The starting design is a nanobody (VHH) that has no reliably modelled position on its target, a bacterial DUF6883 domain-containing protein. Every structure and every effect on binding described here is a computer prediction, not a measurement.

The target sequence is: MKLPNPNLTVIDESKLTGYCLNMSHSDGRNKARVFQAALGLTQDNAEELRAALLQAVEAYEAIPAKRNRYGQKYVIDFPLERSLQVAIVHSVWIVRDDETFPRLVTCYVL

The starting nanobody is: QVQLQESGGGLVQAGGSLRLSCTTSGFTGRIIADSWFRQAPGEEREFVGAIVSRGGRTMYADSVKGRFTISRDNAKNTFYLQMNSLKTEDTAVYYCARYARGSSGSARSVWGQGTQVTVSS

This is the structural model for those sequences.
């Protein structure tokens, strides 16, 4: 199945630049290090990761994950290729109970 | 030395079927995903499909969904691409690739040399 309302997907830019790709973040730096090592992605090309996430939402199936107190979660695993390096990106999304559109929770390289 | 070798390419008529194999050797480490890509002349390399080791989940490009199936046989160190209902636009060099983590924790991709698939009308 696809995410609900995939055309209305929200990715908070600070989730990417401030966390997933931020080598200085106390909790996120391990994700950022792996994005750099596997794909050469850093904060400087966060828009490239954002575009890939938006394309993946349209192109790949979402697997329902365990709900939390805020809403229904979904996982999309998708391939991302850069400069002849290919990795599988794991992305987690939520549709909050008081909303109708998906939001990015986190993403990282498997 | 990790090596991947594609086989099973060739000439096939549109509507036909072909099965590609990717035999792996020399591998040590943790496999994350095995995948197929293709490249037509003058085009960029395009993702075709992958099988993710965790959970055995498969994923495919929209252009091949419902026609192509990827599978893995760990006992034979081989993974496959079954291609059905082939179209002339499927003509390309097909590459297998393995994405894996080594002992250092670094993730790397290793590629095969490619096998030609030609679909004639």
């Amino acid at each position: 199945m696809k995410l609900p309302n995939p055309n209305l997907t929200v990715i908070d830019e600070s989730k990417l630049t401030g966390y997933c790709l931020n080598m200085s973040h106390s909790d996120g730096r391990n994700k950022a290090r792996v994005f750099q090592a596997a794909l050469g992605l850093t904060q400087d090309n966060a828009e490239e990761l954002r575009a890939a996430l938006l394309q993946a939402v349209e192109a790949y199936e979402a697997i329902p994950a365990k709900r939390n107190r805020y809403g229904q979660k979904y996982v999309i695993d998708f391939p991302l290729e850069r400069s002849l390096q290919v990795a599988i990106v794991h992305s987690v999304w939520i549709v909050r109970d008081d909303e109708t559109f998906p939001r990015l929770v986190t993403c990282y390289v498997l | 030395q990790v090596q991947l070798q594609e086989s099973g390419g060739g000439l096939v008529q549109a509507g036909g079927s072909l099965r590609l194999s990717c035999t792996t050797s020399g591998f040590t480490g943790r496999i994350i995903a095995d995948s197929w890509f293709r490249q037509a002349p003058g085009e960029e390399r395009e993702f075709v499909g992958a099988i993710v080791s965790r959970g055995g989940r498969t994923m495919y490009a929209d252009s091949v969904k419902g026609r192509f199936t990827i599978s893995r046989d760990n006992a034979k160190n081989t993974f496959y691409l079954q291609m059905n209902s082939l179209k002339t636009e499927d003509t390309a060099v097909y590459y297998c690739a393995r994405y894996a983590r080594g002992s250092s924790g670094s993730a790397r991709s290793v590629w095969g040399q490619g096998t030609q698939v030609t679909v004639s009308s």

Numbering runs sequentially along each chain and follows no antibody scheme. Target residues are always identified as such, and all others belong to the nanobody. Each mutant is made from the best design so far, the incumbent, and is compared with it.

A33→L enlarges a small hydrophobic side chain in CDR1, the first of the three binding loops. With the starting pose uncertain, A33 has no assignable partner. Predicted affinity decreases, and the starting design remains the incumbent. The mutant cannot be placed reliably either, so no contact explains the loss.

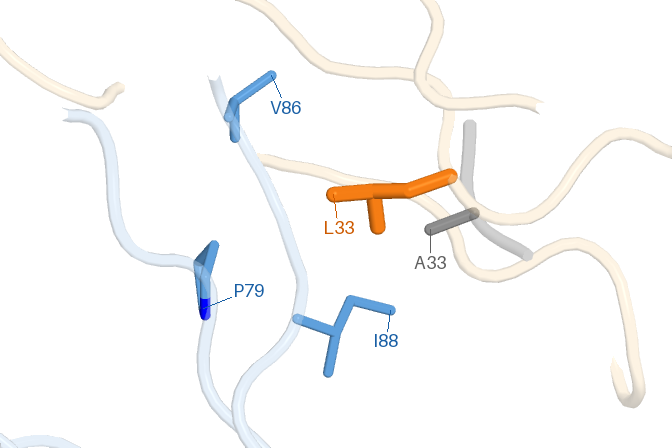
A33→L near target P79, V86 and I88, with the old side chain in gray, the new one in orange and target residues in blue. In every panel, a dashed line is a polar contact in that particular model; the text goes by what most predictions agree on, which may be fewer bonds.

I32→L keeps the size of the neighbouring CDR1 side chain but moves its branch point. What I32 touches is likewise unknown. The change is predicted to be roughly neutral and is not kept. The pose stays unresolved, so the comparison says little about what this position prefers.

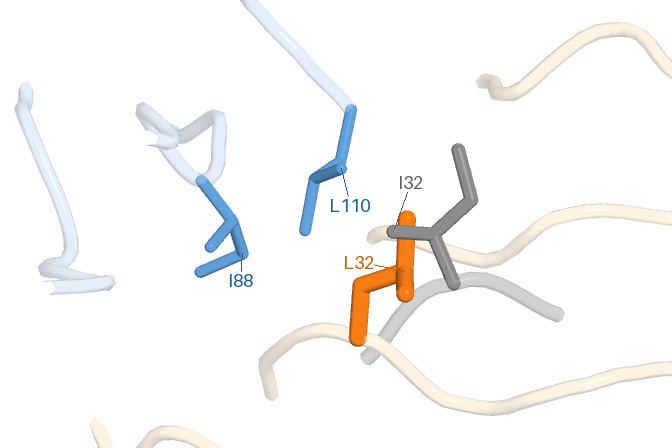
I32→L, shown with target I88 and L110.

S109→R puts a long, positively charged side chain in place of a small CDR3 serine whose partners are undefined. This mutant is expected to be a weaker binder and is set aside. It too lacks a dependable pose, leaving no way to tell whether size or charge is responsible.

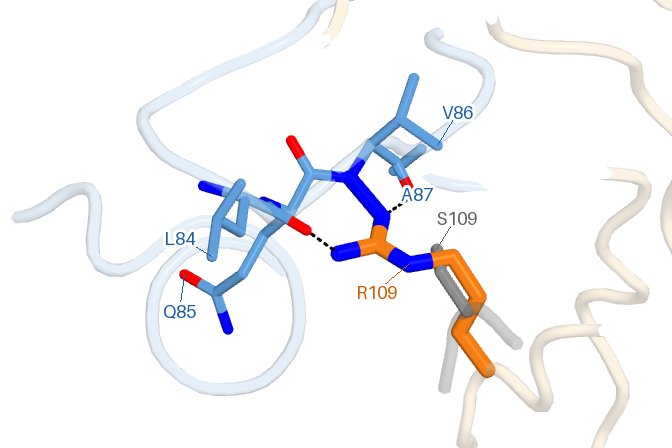
S109→R beside target L84, Q85, V86 and A87.

R108→Y exchanges a flexible cation in CDR3, again without assignable contacts, for an aromatic ring. Predicted affinity increases greatly, and the mutant becomes the incumbent. The nanobody now has a defined pose, yet Y108 makes no lasting contact with the target. The benefit may be indirect, perhaps through a better CDR3 conformation or the removal of an unfavorable charge, but the contacts do not settle this.

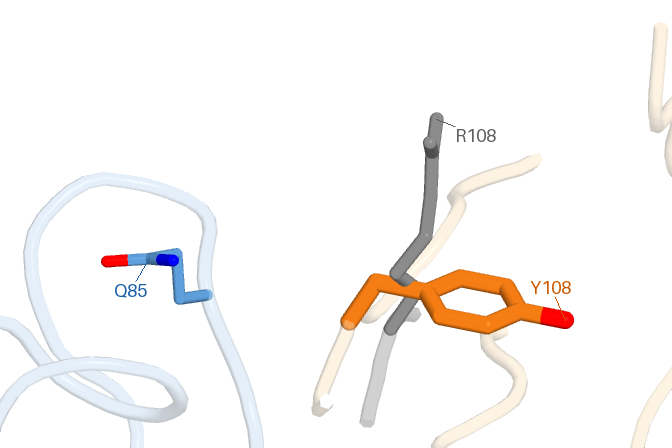
R108→Y, shown with target Q85.

R101→F replaces another CDR3 arginine with an aromatic residue. In the incumbent, R101 hydrogen-bonds to the backbone of target V109 and L110, at the end of the target chain. The change is predicted to be strongly deleterious, and the defined pose is lost. Arginine is a good donor to exposed backbone oxygens, whereas a phenyl ring has no comparable donor, which probably accounts for the loss.

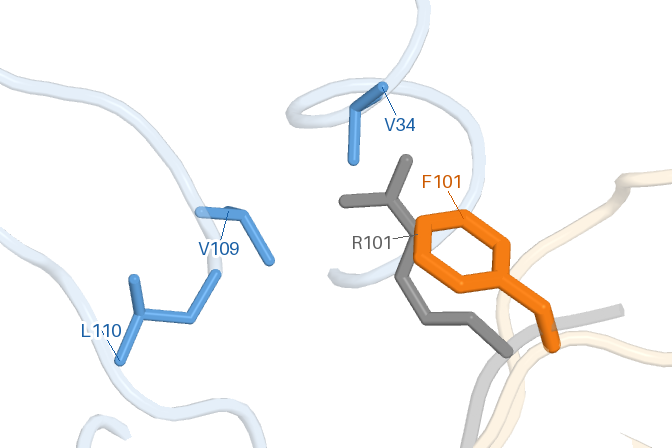
R101→F near target V34, V109 and L110.

I32→L is now made in the design carrying Y108, where I32 rests against target L110. Predicted affinity decreases sharply, and the mutant cannot be placed with confidence. Because the two side chains are isomers, shape is the likely issue: the β-branched isoleucine may fit this spot, or support CDR1, in a way leucine cannot. The earlier neutral result came from a design with no defined fit to lose.

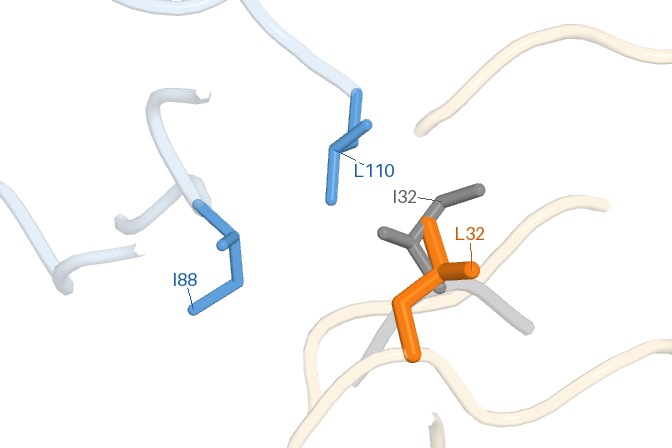
I32→L in the Y108 background, with target I88 and L110.

A33→L is also repeated in this background, where the alanine methyl group touches target I88. The change is predicted to be beneficial and is carried forward with Y108. L33 keeps the contact with target I88, and Y99 now reaches that residue too, while M59 loses its contact with target D77. Leucine plausibly fills out a hydrophobic cluster around target I88. The same change lowered predicted affinity in the starting design, so its value depends on the rest of the sequence.

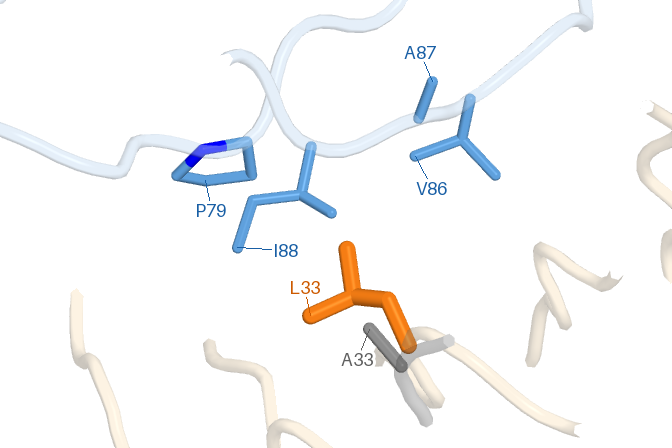
A33→L in the Y108 background, with target P79, V86, A87 and I88.

A107→Y introduces a large ring where a CDR3 alanine lies against target A38, in a helix. The result is expected to be a much weaker binder, and it has no reliable pose. Two alanines in contact bring their backbones close together, so there is probably too little room for tyrosine.

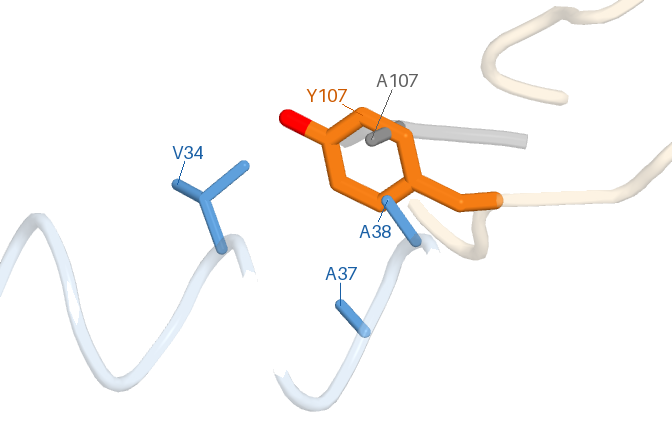
A107→Y beside target V34, A37 and A38.

R101→L places an aliphatic side chain at the arginine that, in the present incumbent, hydrogen-bonds to the backbone of target L110. A large decrease in predicted affinity follows, and the pose becomes uncertain. Like phenylalanine, leucine has no polar group in its side chain, which suggests that hydrophobic bulk alone cannot stand in for the hydrogen bond.

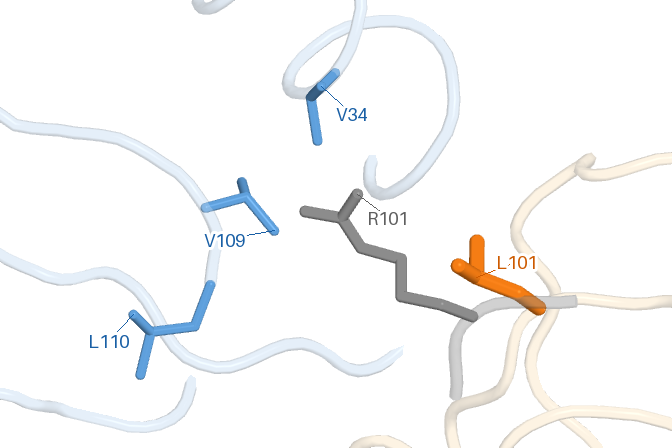
R101→L, shown with target V34, V109 and L110.

L33→F further enlarges the side chain that meets target I88. The change is predicted to be very harmful. F33 touches target V86, A87 and I88, R45 gains a salt bridge to target E81, and M59 shifts from target P79 to target I88. Meanwhile Y99 loses target I88, and S109 no longer packs against target V86. The ring seems to make room for itself at its neighbours' expense, so new contacts need not mean a better fit.

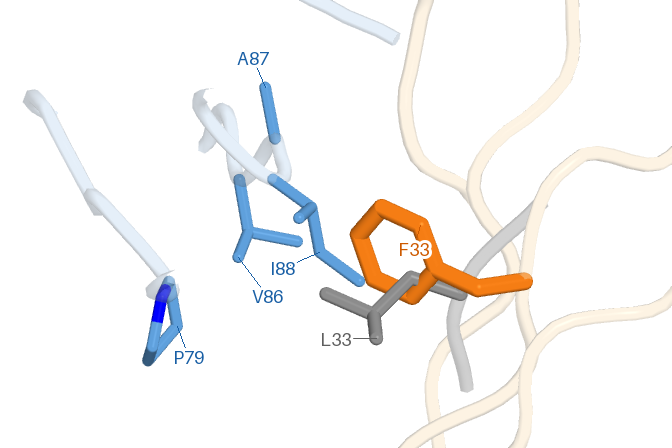
L33→F among target P79, V86, A87 and I88.

I32→E brings a negative charge to the position that leans on target L110. Predicted affinity decreases steeply, and no dependable pose remains. A carboxylate is costly to remove from water and is a poor partner for a leucine side chain. Taken with I32→L, this suggests that the position needs both hydrophobic character and a particular shape.

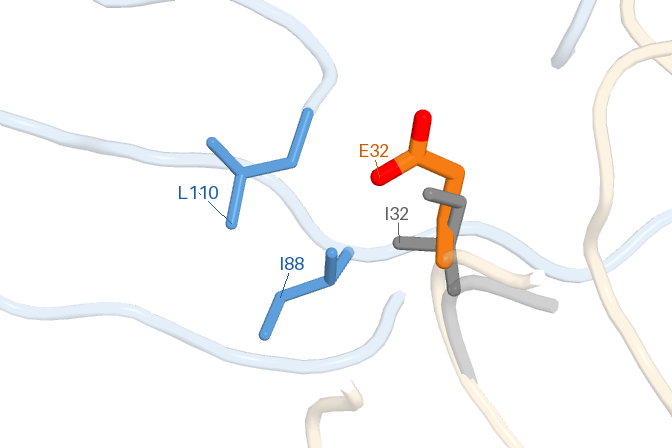
I32→E near target I88 and L110.

Y99→E alters a CDR3 residue that contacts target A38, V86, A87, I88 and V109 and hydrogen-bonds to the backbone of target L110. This mutant is expected to be a far weaker binder. Its position on the target is unresolved. Tyrosine spans a nonpolar surface formed by a helix and strands, and glutamate would probably leave that surface poorly covered while pressing a charge against it.

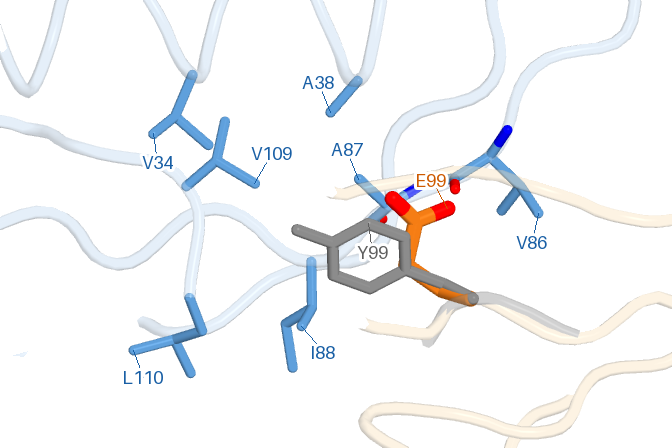
Y99→E laid onto the incumbent's pose, with target V34, A38, V86, A87, I88, V109 and L110.

M59→D swaps a CDR2 methionine, which lies against target P79, for a short acidic residue. The change is predicted to be deleterious. D59 has no persistent partner on the target, and the nanobody adopts a different pose. A flexible, nonpolar methionine can mould itself to a proline ring, and aspartate likely lacks both the reach and the chemistry to do so.

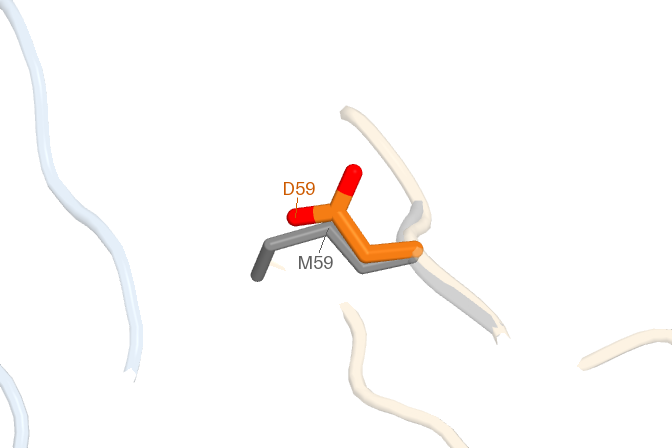
M59→D, with the incumbent laid onto the mutant's pose and no target residue close enough to draw.

Y99→T puts a small, uncharged residue in place of the ring that covers target A38, V86, A87, I88 and V109 and bonds to the backbone of target L110. Predicted affinity decreases. T99 hydrogen-bonds to the backbone of target V86 but reproduces none of the ring's packing. Elsewhere, I32 loses target L110, S109 stops packing against target V86, and M59 moves from target P79 to target I88. Threonine may cost less than glutamate because it carries no charge, but it appears too small to organize this surface.

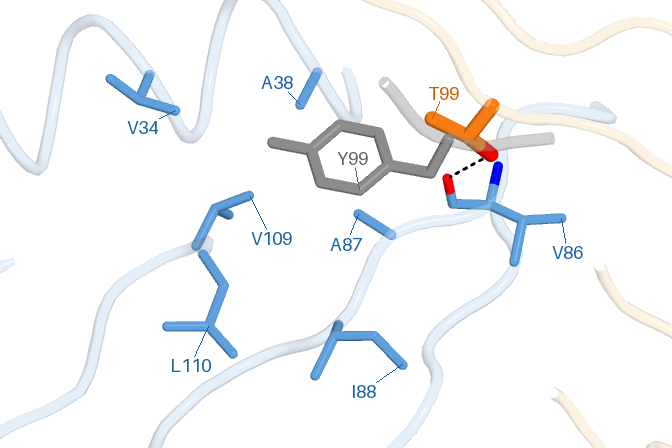
Y99→T, shown with target V34, A38, V86, A87, I88, V109 and L110.

L33→K substitutes a long, charged side chain for the leucine touching target I88. It is predicted to be highly deleterious, and the complex loses its defined arrangement. The amino group would probably sit in nonpolar surroundings without a partner. Of the residues compared here in the presence of Y108, leucine seems to offer the best balance of size and hydrophobicity.

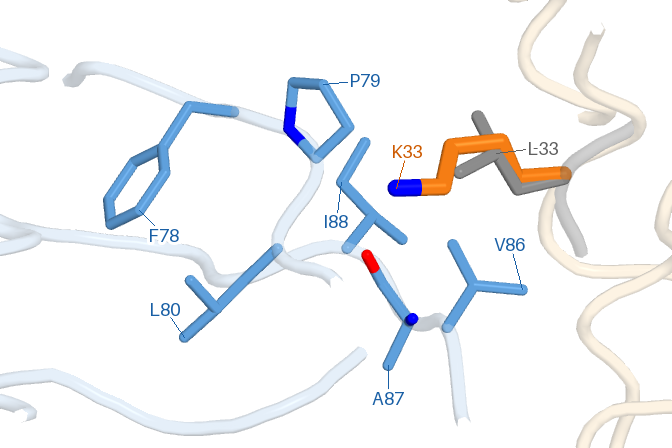
L33→K laid onto the incumbent's pose, with target F78, P79, L80, V86, A87 and I88.

G102→S adds a small side chain to a CDR3 glycine that has no regular contact with the target. The change is predicted to be helpful, and S102 joins L33 and Y108 in the incumbent. Serine makes no lasting contact either, so the interface offers no direct explanation. One possibility is that replacing glycine restricts the loop's flexibility next to R101.

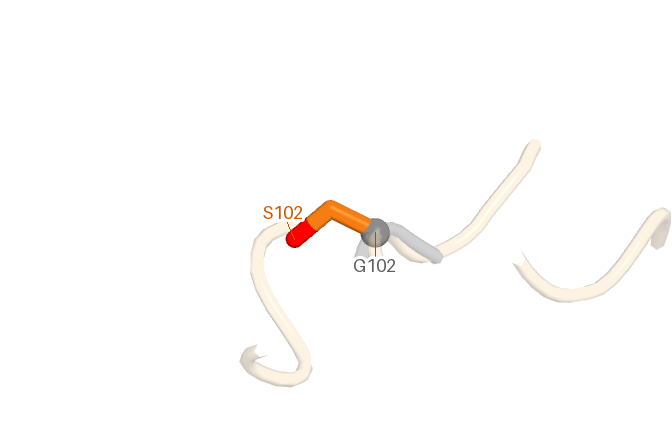
G102→S, with no target residue near enough to be shown.

S109→L replaces a serine that both touches target V86 and hydrogen-bonds to its backbone. Predicted affinity decreases greatly, and the mutant has no trustworthy pose. Although a valine might seem to invite a hydrophobic partner, the close approach to the target strand probably requires a small residue. That reading also fits S109→R, although that comparison lacked a defined pose.

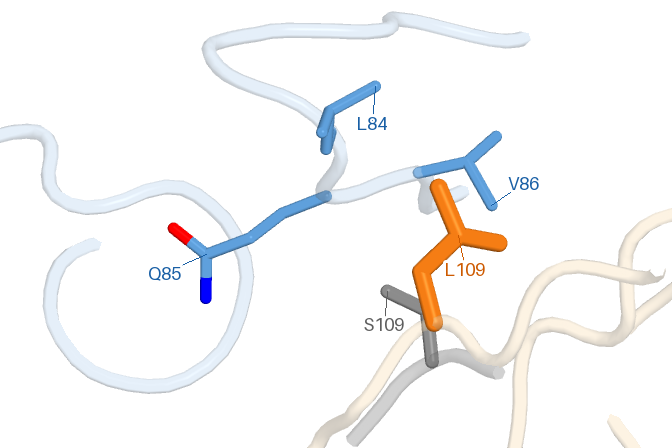
S109→L laid onto the incumbent's pose, with target L84, Q85 and V86.

R101→Y sets a hydroxyl-bearing ring where arginine hydrogen-bonds to the backbone of target L110. The mutant is expected to be a weaker binder, so the incumbent stands. Y101 packs against target L110 without the hydrogen bond, and A107 loses contact with target A38. The penalty is milder than for phenylalanine or leucine, but the backgrounds differ, so the hydroxyl cannot be given the credit. All three replacements are consistent with a preference for arginine's long, polar reach.

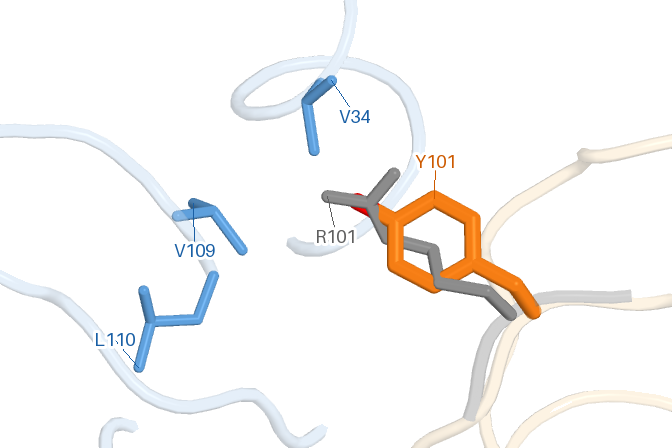
R101→Y beside target V34, V109 and L110.

The best design of the series carries A33→L/G102→S/R108→Y. It is expected to be a much stronger binder than the starting design, and its interface is modelled with confidence.

Its sequence is: QVQLQESGGGLVQAGGSLRLSCTTSGFTGRIILDSWFRQAPGEEREFVGAIVSRGGRTMYADSVKGRFTISRDNAKNTFYLQMNSLKTEDTAVYYCARYARSSSGSAYSVWGQGTQVTVSS

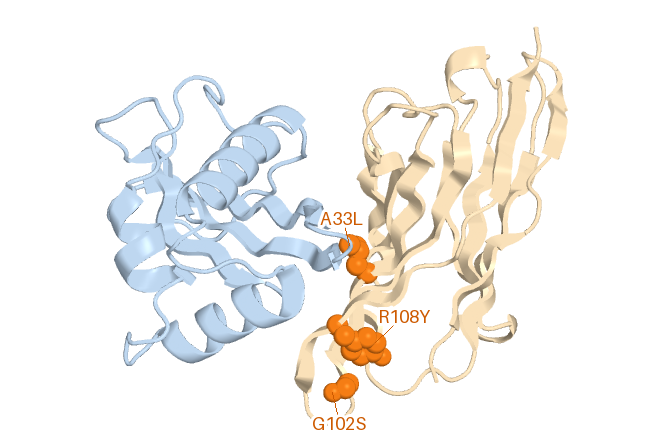
The whole final complex, with the target in pale blue, the nanobody in pale orange and the side chains that differ from the start as orange spheres.

Against this target, the predictions favor a binder that covers a largely hydrophobic surface and hydrogen-bonds to the exposed backbone around it. Tyrosine at 99 does both, linking target A38 to target V86, A87, I88 and V109 while bonding to the backbone of target L110. Position 33 is best served by a medium-sized aliphatic residue, with leucine meeting target P79 and I88. Arginine at 101 and serine at 109 supply hydrogen bonds to the backbone of target L110 and V86, respectively, and a small alanine at 107 suits the approach to the target helix. Methionine at 59 provides flexible, nonpolar packing against target Y60 and P79.

Other parts of the modelled interface are never varied, so their preferences are untested. R57 in CDR2 forms a salt bridge with target D77. Among the framework aromatics, F37 meets target E81 and V86, F47 meets target Y60 and P79, and W111 lies against target E81, L84 and V86 while bonding to the backbone of target L84.

The predictions also favor isoleucine at 32, serine at 102 and tyrosine at 108, although none is a steady contact in the final complex, which suggests that loop shape matters alongside direct packing. They disfavor acidic residues at 32, 59 and 99, leucine at 32, lysine or phenylalanine at 33, and bulky side chains at 107 and 109. They also argue against giving up the ring at 99 or trading the arginine at 101 for hydrophobic packing.